Researcher: Which surface of the target does this nanobody cover? The target is an antibiotic biosynthesis monooxygenase from Pseudomonadota.

Target sequence: MIHAHPGRQEDAFQAIQEVVHYVARTKPGFLWSNLAKSTDGKTVVNIEAISGAGKVDEFFSDPVFVEKFRKLDAVSTSEFHTYQVDDLVLPGLPAA

Starting nanobody: EVQLVESGGGLVQAGGSLRLSCVASGIIISGKFMAWYRQPPGNERDWVATILSDNTFYADSVKGRFTVSRDNAKNTLYLQMNSLEPEDTATYYCWDNQYDIWGQGTLVTVSS

This is the structural model for those sequences.
Amino acid sequence: MIHAHPGRQEDAFQAIQEVVHYVARTKPGFLWSNLAKSTDGKTVVNIEAISGAGKVDEFFSDPVFVEKFRKLDAVSTSEFHTYQVDDLVLPGLPAA
Amino acid sequence: EVQLVESGGGLVQAGGSLRLSCVASGIIISGKFMAWYRQPPGNERDWVATILSDNTFYADSVKGRFTVSRDNAKNTLYLQMNSLEPEDTATYYCWDNQYDIWGQGTLVTVSS
């Protein structure tokens, strides 16, 4: 969860987008990411899926990752949480 | 002016423990992205540990032995170092992401 500074939602989105695209290109275990802006203009959410081969700790040893994250931290405050996926709910079969 | 001042370094025998302190001034460290690095004699500076909000991340070489924490009331970042090995001998630096600033370092020497 990314809490953008007042009026800085688009800047925060672009900053996290750069981070996630870099991770997708360079880090093992990246599966997919969903980036979303809140409709009230205040937050950005990055939901990132990483396989068990991914080593998130090692991202912080990469100075390019750290530099890109610094740009995000200049315009927002970030909350970082790791989740275990327990369910995927999909709609029923479509009528066609 | 933002300043970081490390302390707590010294000479310790292998298997011993030390706690390093990094006192910050000119910045409130609560919730901030901060890290510890170390520079072994004659080598490049290596990443040791990072704290971001309530999350901590560690280099494989120190995982399980070192713990990063902070005391918001004292505006101080800590590195608890246990089960020290001679390979841990280095100058240890505190780093702040927001201003990209470093402390002056504190020397840790681990004797065999």
């Amino acid at each position: 969860m990314i809490h953008a500074h007042p009026g800085r939602q688009e800047d925060a989105f672009q900053a996290i987008q750069e981070v996630v695209h870099y991770v997708a290109r360079t880090k093992p275990g990246f599966l997919w990411s969903n980036l979303a802006k809140s409709t009230d203009g205040k937050t950005v959410v990055n939901i990132e899926a990483i396989s068990g081969a991914g080593k998130v700790d090692e991202f912080f040893s990469d100075p390019v990752f750290v530099e890109k994250f610094r740009k995000l931290d200049a315009v927002s405050t970030s909350e970082f949480h790791t989740y275990q996926v327990d369910d995927l709910v999909l709609p029923g079969l479509p009528a066609a | 002016e933002v300043q970081l001042v490390e302390s707590g370094g010294g000479l310790v025998q292998a298997g011993g423990s030390l706690r390093l302190s990094c006192v910050a001034s000119g910045i409130i460290i609560s919730g901030k992205f901060m890290a510890w690095y170390r520079q072994p004699p004659g080598n490049e500076r290596d990443w040791v540990a990072t704290i971001l909000s309530d999350n901590t991340f560690y280099a494989d070489s120190v995982k399980g032995r070192f713990t990063v924490s902070r005391d918001n009331a004292k505006n101080t970042l800590y590195l608890q170092m246990n089960s020290l090995e001679p390979e841990d001998t280095a100058t240890y630096y505190c780093w702040d992401n927001q201003y990209d600033i470093w402390g002056q370092g504190t020397l840790v020497t681990v004797s065999s």

Modeller: It covers a largely helical patch with an aromatic centre, F60, F69 and the loop residue F80, bordered by charged residues. The structures, and whether each change raises or lowers binding, are computed and have no experimental confirmation. Numbering runs sequentially along each chain, with no antibody scheme.

The binder's F33 in CDR1, W47 in the framework, and T50, L52, N55 and F57 in CDR2 gather around those target rings. Its CDR3 residues W95 and N97 rest on the target's V66 and R70, respectively.

Researcher: The first trial makes two replacements in the binder's CDR2, L52Y and N55R. What happens?

Modeller: The pair underperforms badly in silico. L52 lies against the target's F69 and F80, while N55 touches F80 and hydrogen-bonds to its backbone. The variant has no reliable pose, so its contacts are unknown and neither replacement can be singled out.

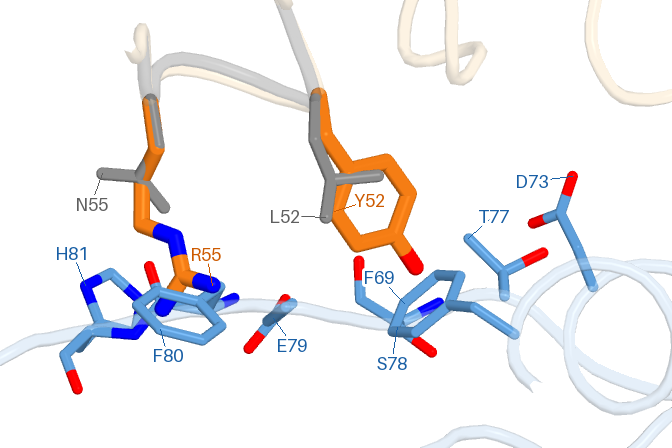
L52Y and N55R overlaid on the earlier pose near target F69 and F80, with old side chains gray, new ones orange and target residues blue. Throughout, dashed lines are the polar contacts of just the one model drawn; a bond that most other predictions lack is treated as absent in the text.

Researcher: What about Y58L in CDR2 with D100Y in CDR3?

Modeller: The predicted effect is strongly negative. Binder Y58 hydrogen-bonds through its backbone to target D57, and binder D100 only grazes target R70. Removing an acid near an arginine could cost some attraction, but the variant cannot be placed with confidence to check that.

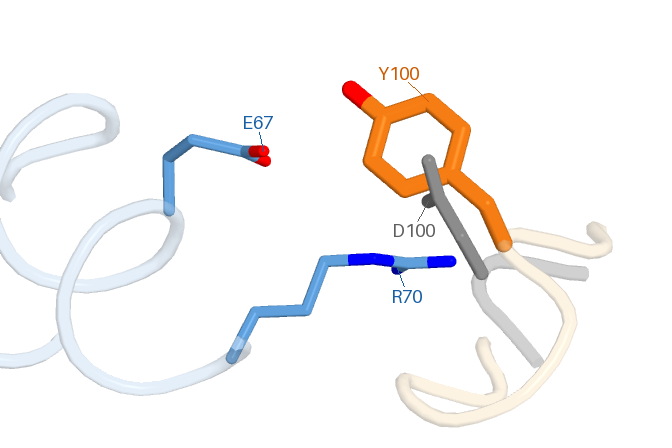
D100Y with target E67 and R70.

Researcher: And N97Y with D100T, both in CDR3?

Modeller: These are expected to hurt. Both original residues lie by the target's R70, with N97 making the closer contact. A rigid tyrosine ring may fit poorly there, although the pose is uncertain and the acid is lost at the same time.

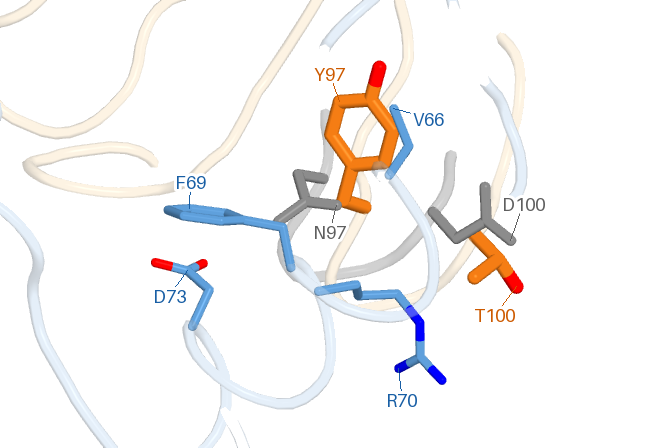
N97Y and D100T with target V66, F69, R70 and D73.

Researcher: How do F57G and W95M fare together?

Modeller: The calculation disfavors them. Binder F57 sits against target D57, F60 and F80, and binder W95 covers target V66. No dependable pose emerges, but removing two aromatic side chains, one of them entirely, plausibly leaves too little nonpolar contact.

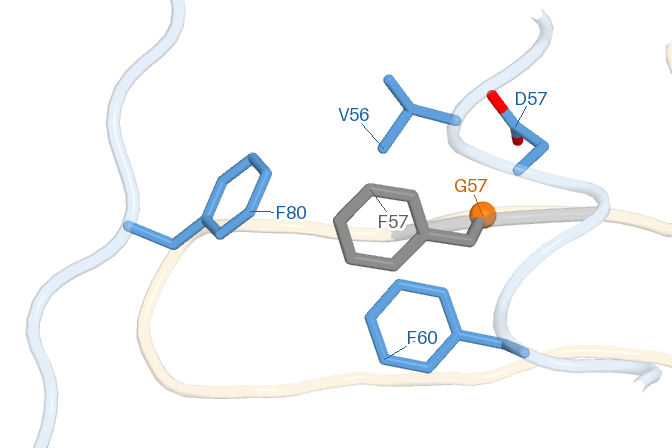
F57G overlaid on the earlier pose, with target D57, F60 and F80.

Researcher: What does Y58K do alone?

Modeller: Predicted binding is essentially unchanged, and the starting nanobody remains the best design so far. The lysine keeps the tyrosine's hydrogen bond to target D57. That bond uses the binder's main chain, which probably explains why such a different side chain is tolerated.

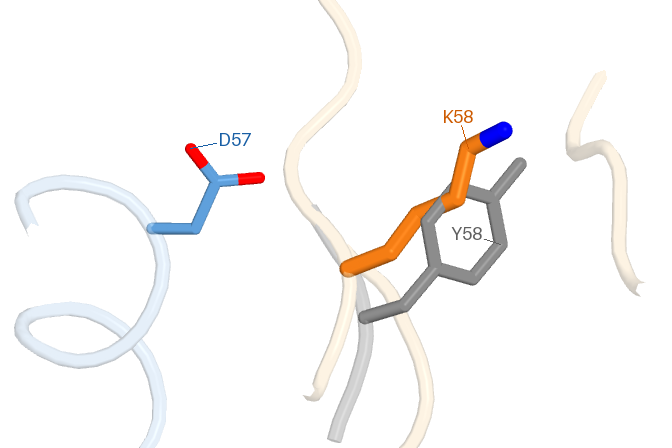
Y58K with target D57.

Researcher: The next trial combines N55Y and F57M.

Modeller: The modelled interaction gets much weaker. Both original residues touch the target's F80, so the pair may disturb a hydrogen bond and ring packing at once. That is only an inference, because the new arrangement is unresolved.

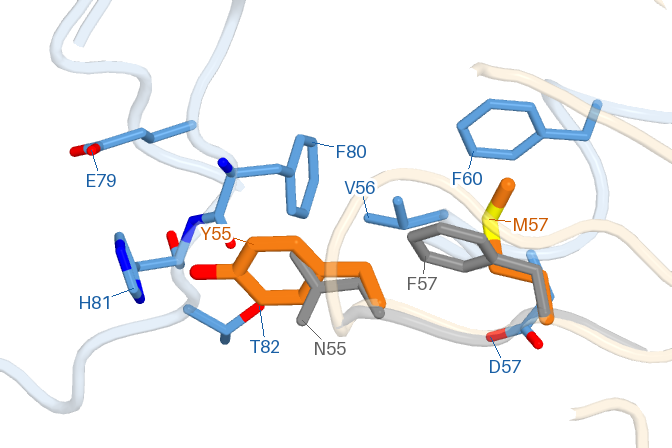
F57M and N55Y overlaid on the earlier pose, with target D57, F60 and F80.

Researcher: What comes of F33W with N97H?

Modeller: They come out about level in silico and are not kept. The tryptophan retains the phenylalanine's contacts with target F60, V66 and F69, and adds F65. Where N97 meets only target R70, the histidine also reaches F69 and hydrogen-bonds to D73 and the backbone of V66, with a further backbone hydrogen bond to R70. The contacts do not explain why all this brings no predicted gain.

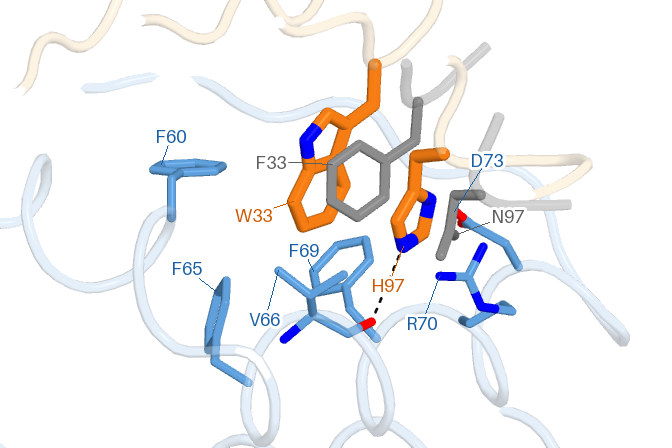
F33W and N97H with target F60, F65, V66, F69, R70 and D73.

Researcher: And S53H in CDR2 with N97F?

Modeller: The calculation heavily disfavors this pair. Binder S53 just brushes target S78, and N97 leans on target R70. Either new ring could crowd its surroundings, but no trustworthy pose shows whether one does.

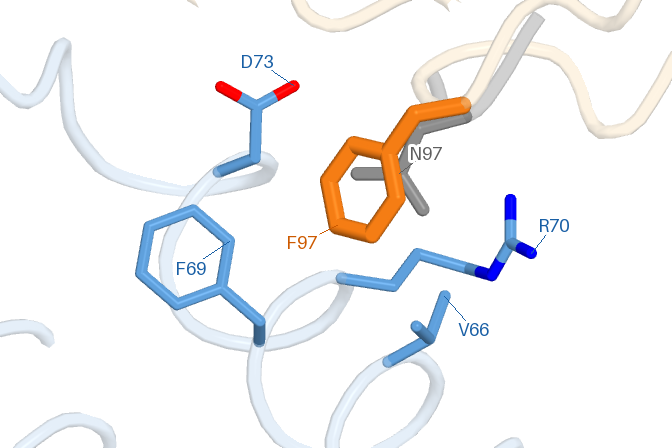
N97F with target V66, F69, R70 and D73.

Researcher: F57Y adds just a hydroxyl. What is its effect?

Modeller: It is expected to hurt a great deal, and the binder no longer has a well-defined placement. The phenylalanine fits among target D57, F60 and F80. Since this replacement comes alone, I infer a closely fitted site where an added hydroxyl lacks room or a suitable partner.

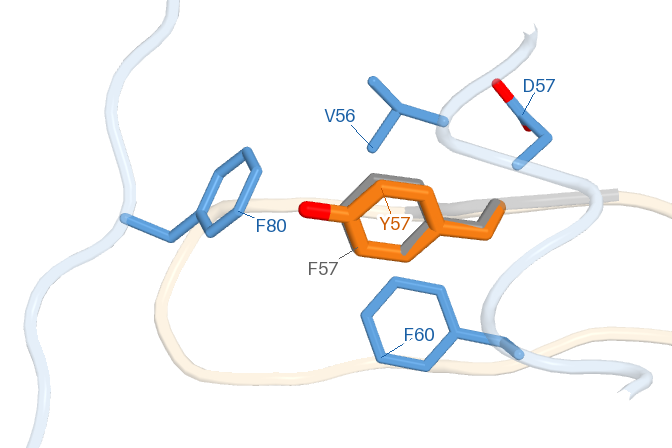
F57Y overlaid on the earlier pose, with target V56, D57, F60 and F80.

Researcher: What if histidines go in through L52H and N55H?

Modeller: The predicted effect is negative. H55 preserves the asparagine's packing and backbone-directed hydrogen bond at target F80. H52 keeps the leucine's contact with target F69, gains S78 and a hydrogen bond to D73, but loses F80. That lost packing, or the cost of burying polar rings, may outweigh the new bond.

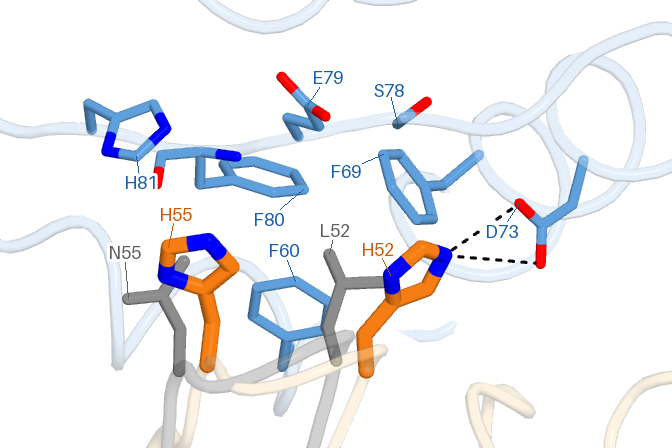
L52H and N55H with target F69, D73, S78 and F80.

Researcher: How about F33Y with N97M?

Modeller: This pair outperforms the starting nanobody in silico and becomes the best design so far. Y33 stays on target F60 and F69 but gives up V66. M97 extends the asparagine's contact with target R70 to F69 and D73, and adds a backbone hydrogen bond to R70. Binder D100 also forms a salt bridge with R70. Flexible, nonpolar methionine may mould well to this helix, though the credit belongs to both replacements together.

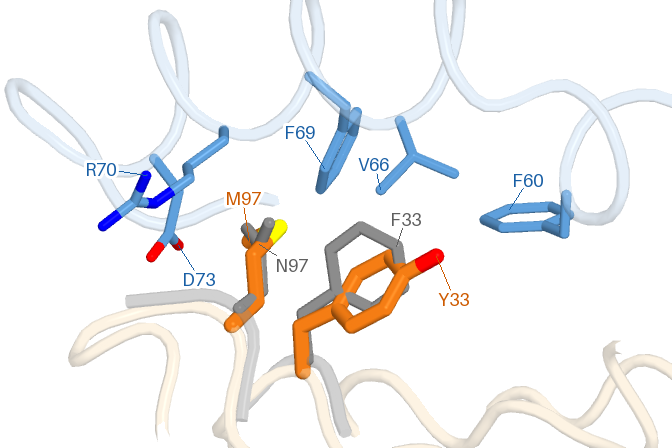
N97M and F33Y with target F60, V66, F69, R70 and D73.

Researcher: On that design, what do T50E and Y58M do?

Modeller: They weaken the modelled interaction sharply, leaving no credible pose. Binder T50 lies on target F60, and binder Y58 holds target D57 through its backbone. A charged glutamate would plausibly be costly to bury against that ring, but the trial does not isolate it.

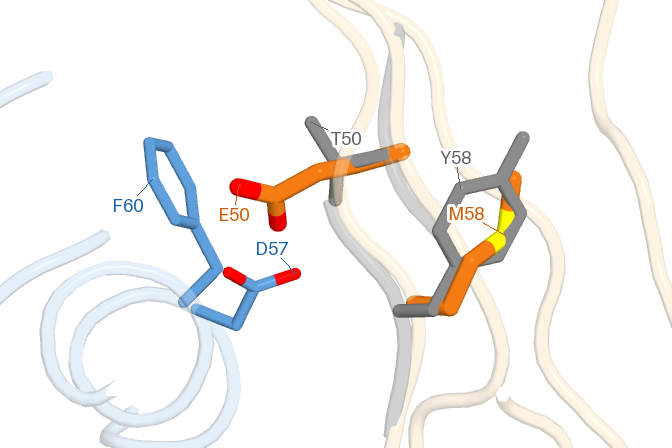
T50E and Y58M overlaid on the earlier pose, with target D57 and F60.

Researcher: And T50N with Y58W, at the same positions?

Modeller: They also underperform by a wide margin in silico, with the placement again in doubt. Asparagine is uncharged but lacks threonine's methyl group, so the target's F60 may prefer a compact, partly nonpolar neighbour. The bulky tryptophan could also be responsible.

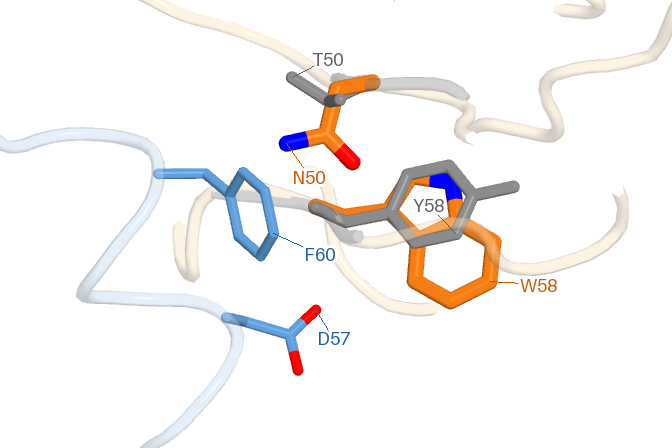
T50N and Y58W overlaid on the earlier pose, with target D57 and F60.

Researcher: What is the prediction for N55T with Y58Q?

Modeller: A large negative effect. Threonine may be too short to reproduce the asparagine's hydrogen bond to the backbone of target F80. With no firm pose, I cannot say whether that bond or the one from binder position 58 to target D57 survives.

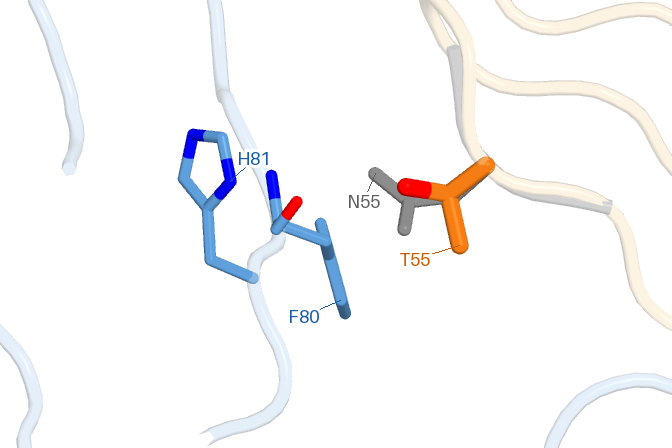
N55T overlaid on the earlier pose, with target F80 and H81.

Researcher: The next trial is L52P with W95Y.

Modeller: It is strongly disfavored by the calculation. In the best design so far, L52 touches target F69 and W95 touches target V66. Proline could distort CDR2, and tyrosine offers less surface than tryptophan, but the variant's position is too uncertain to separate those explanations.

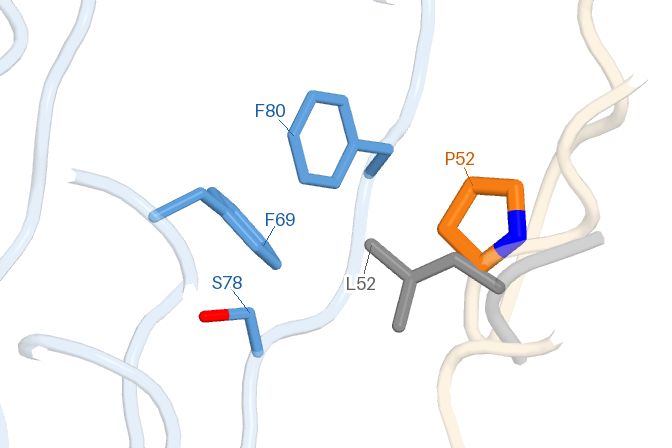
L52P overlaid on the earlier pose, with target F69, S78 and F80.

Researcher: What does Q98R in CDR3 do?

Modeller: It is expected to help, and it joins F33Y and N97M in the best design so far. The glutamine only skims target R70 and D73, whereas R98 makes a backbone hydrogen bond to R70. Binder D100 loses its salt bridge to R70, so that bridge seems dispensable. Positive charge near target D73 might contribute, although no salt bridge appears there.

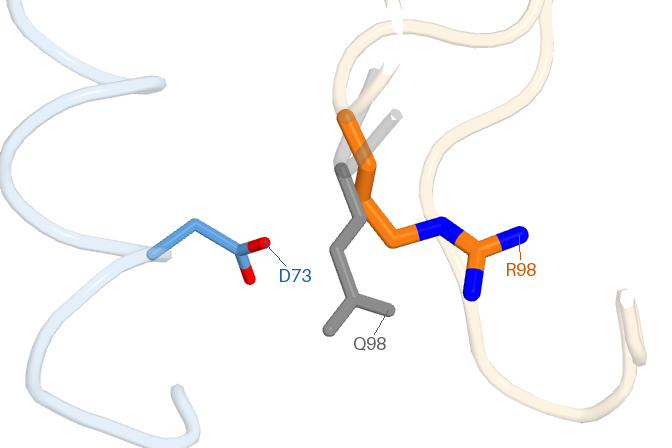
Q98R with target D73.

Researcher: And M97Y on top of that?

Modeller: The modelled interaction becomes far weaker, so methionine stays. M97 now lies along target V66, F69, R70 and D73, with a backbone hydrogen bond to R70, while the tyrosine variant finds no convincing pose. This single replacement supports the idea that a six-membered ring fits poorly here, as the earlier pairs containing N97Y and N97F suggest.

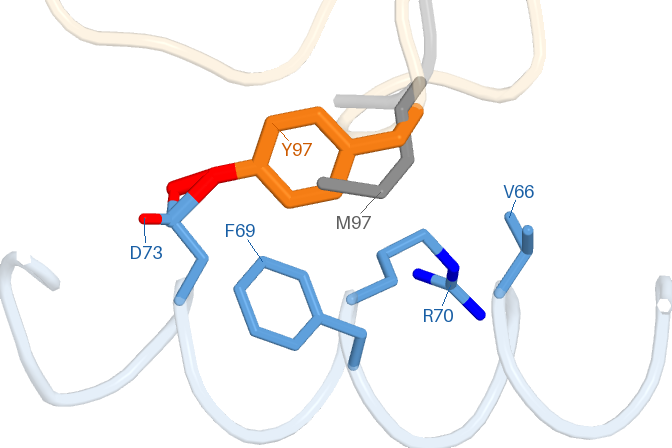
M97Y with target V66, F69, R70 and D73.

Researcher: What happens when L52Y is paired with Y58L?

Modeller: The calculation favors the pair, and both are kept. Where L52 touches only target F69, Y52 packs against F69, S78 and F80 and hydrogen-bonds to D73 and the backbone of S78. Tyrosine seems suited to a spot where aromatic and polar groups meet. L58 retains the backbone hydrogen bond to target D57. In the framework, binder W47 and D60 gain contact with target E58, and binder K63 with target D57, while M97 and R98 lose their backbone hydrogen bonds to target R70.

Neither replacement is isolated, and each appears earlier in a pair that fares badly. Their partners or the different background may account for that, so a poor pair does not rule out its members.

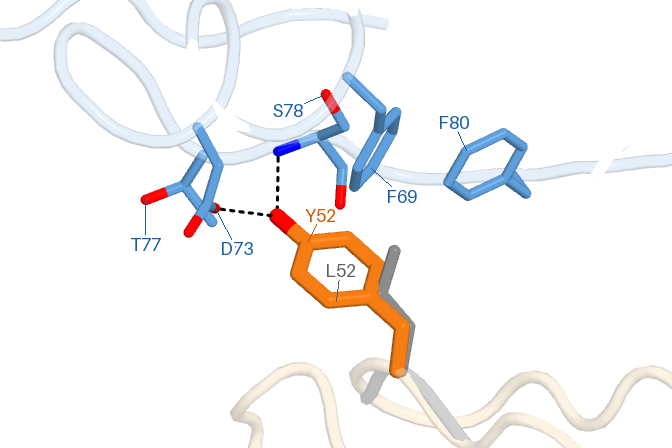
L52Y with target F69, D73, T77, S78 and F80.

Researcher: Which design is best overall?

Modeller: The one carrying F33Y, L52Y, Y58L, N97M and Q98R. It far outperforms the starting nanobody in silico, and its interface is modelled with confidence.

Final sequence: EVQLVESGGGLVQAGGSLRLSCVASGIIISGKYMAWYRQPPGNERDWVATIYSDNTFLADSVKGRFTVSRDNAKNTLYLQMNSLEPEDTATYYCWDMRYDIWGQGTLVTVSS

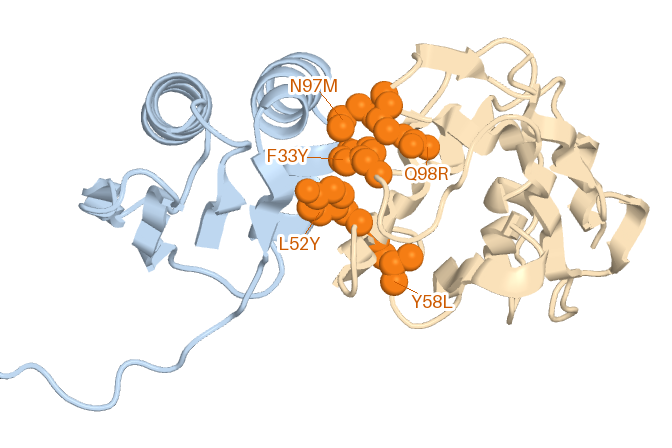
The final complex, with the target pale blue, the binder pale orange and side chains that differ from the start as orange spheres.

Researcher: So what does this target want from a binder?

Modeller: The predictions favor close packing around the target's F60, F69 and F80, with hydrogen bonds at the edges. On the binder, that means phenylalanine at 57, aromatic residues at 33, 47 and 95, and a compact threonine at 50. Tyrosine at 52 combines packing with hydrogen bonds to target D73 and S78, and asparagine at 55 holds the backbone of target F80. Along the helix bearing the target's R70, the calculation favors flexible methionine at binder position 97, with arginine at 98. Binder position 58 meets target D57 through its backbone and accepts tyrosine, lysine or leucine in at least one setting.

The clearest replacements to avoid are tyrosine at 57 or 97, each strongly disfavored alone. The predictions also discourage glutamate or asparagine at 50, proline at 52, and giving up N55 or W95, though that evidence comes only from paired replacements.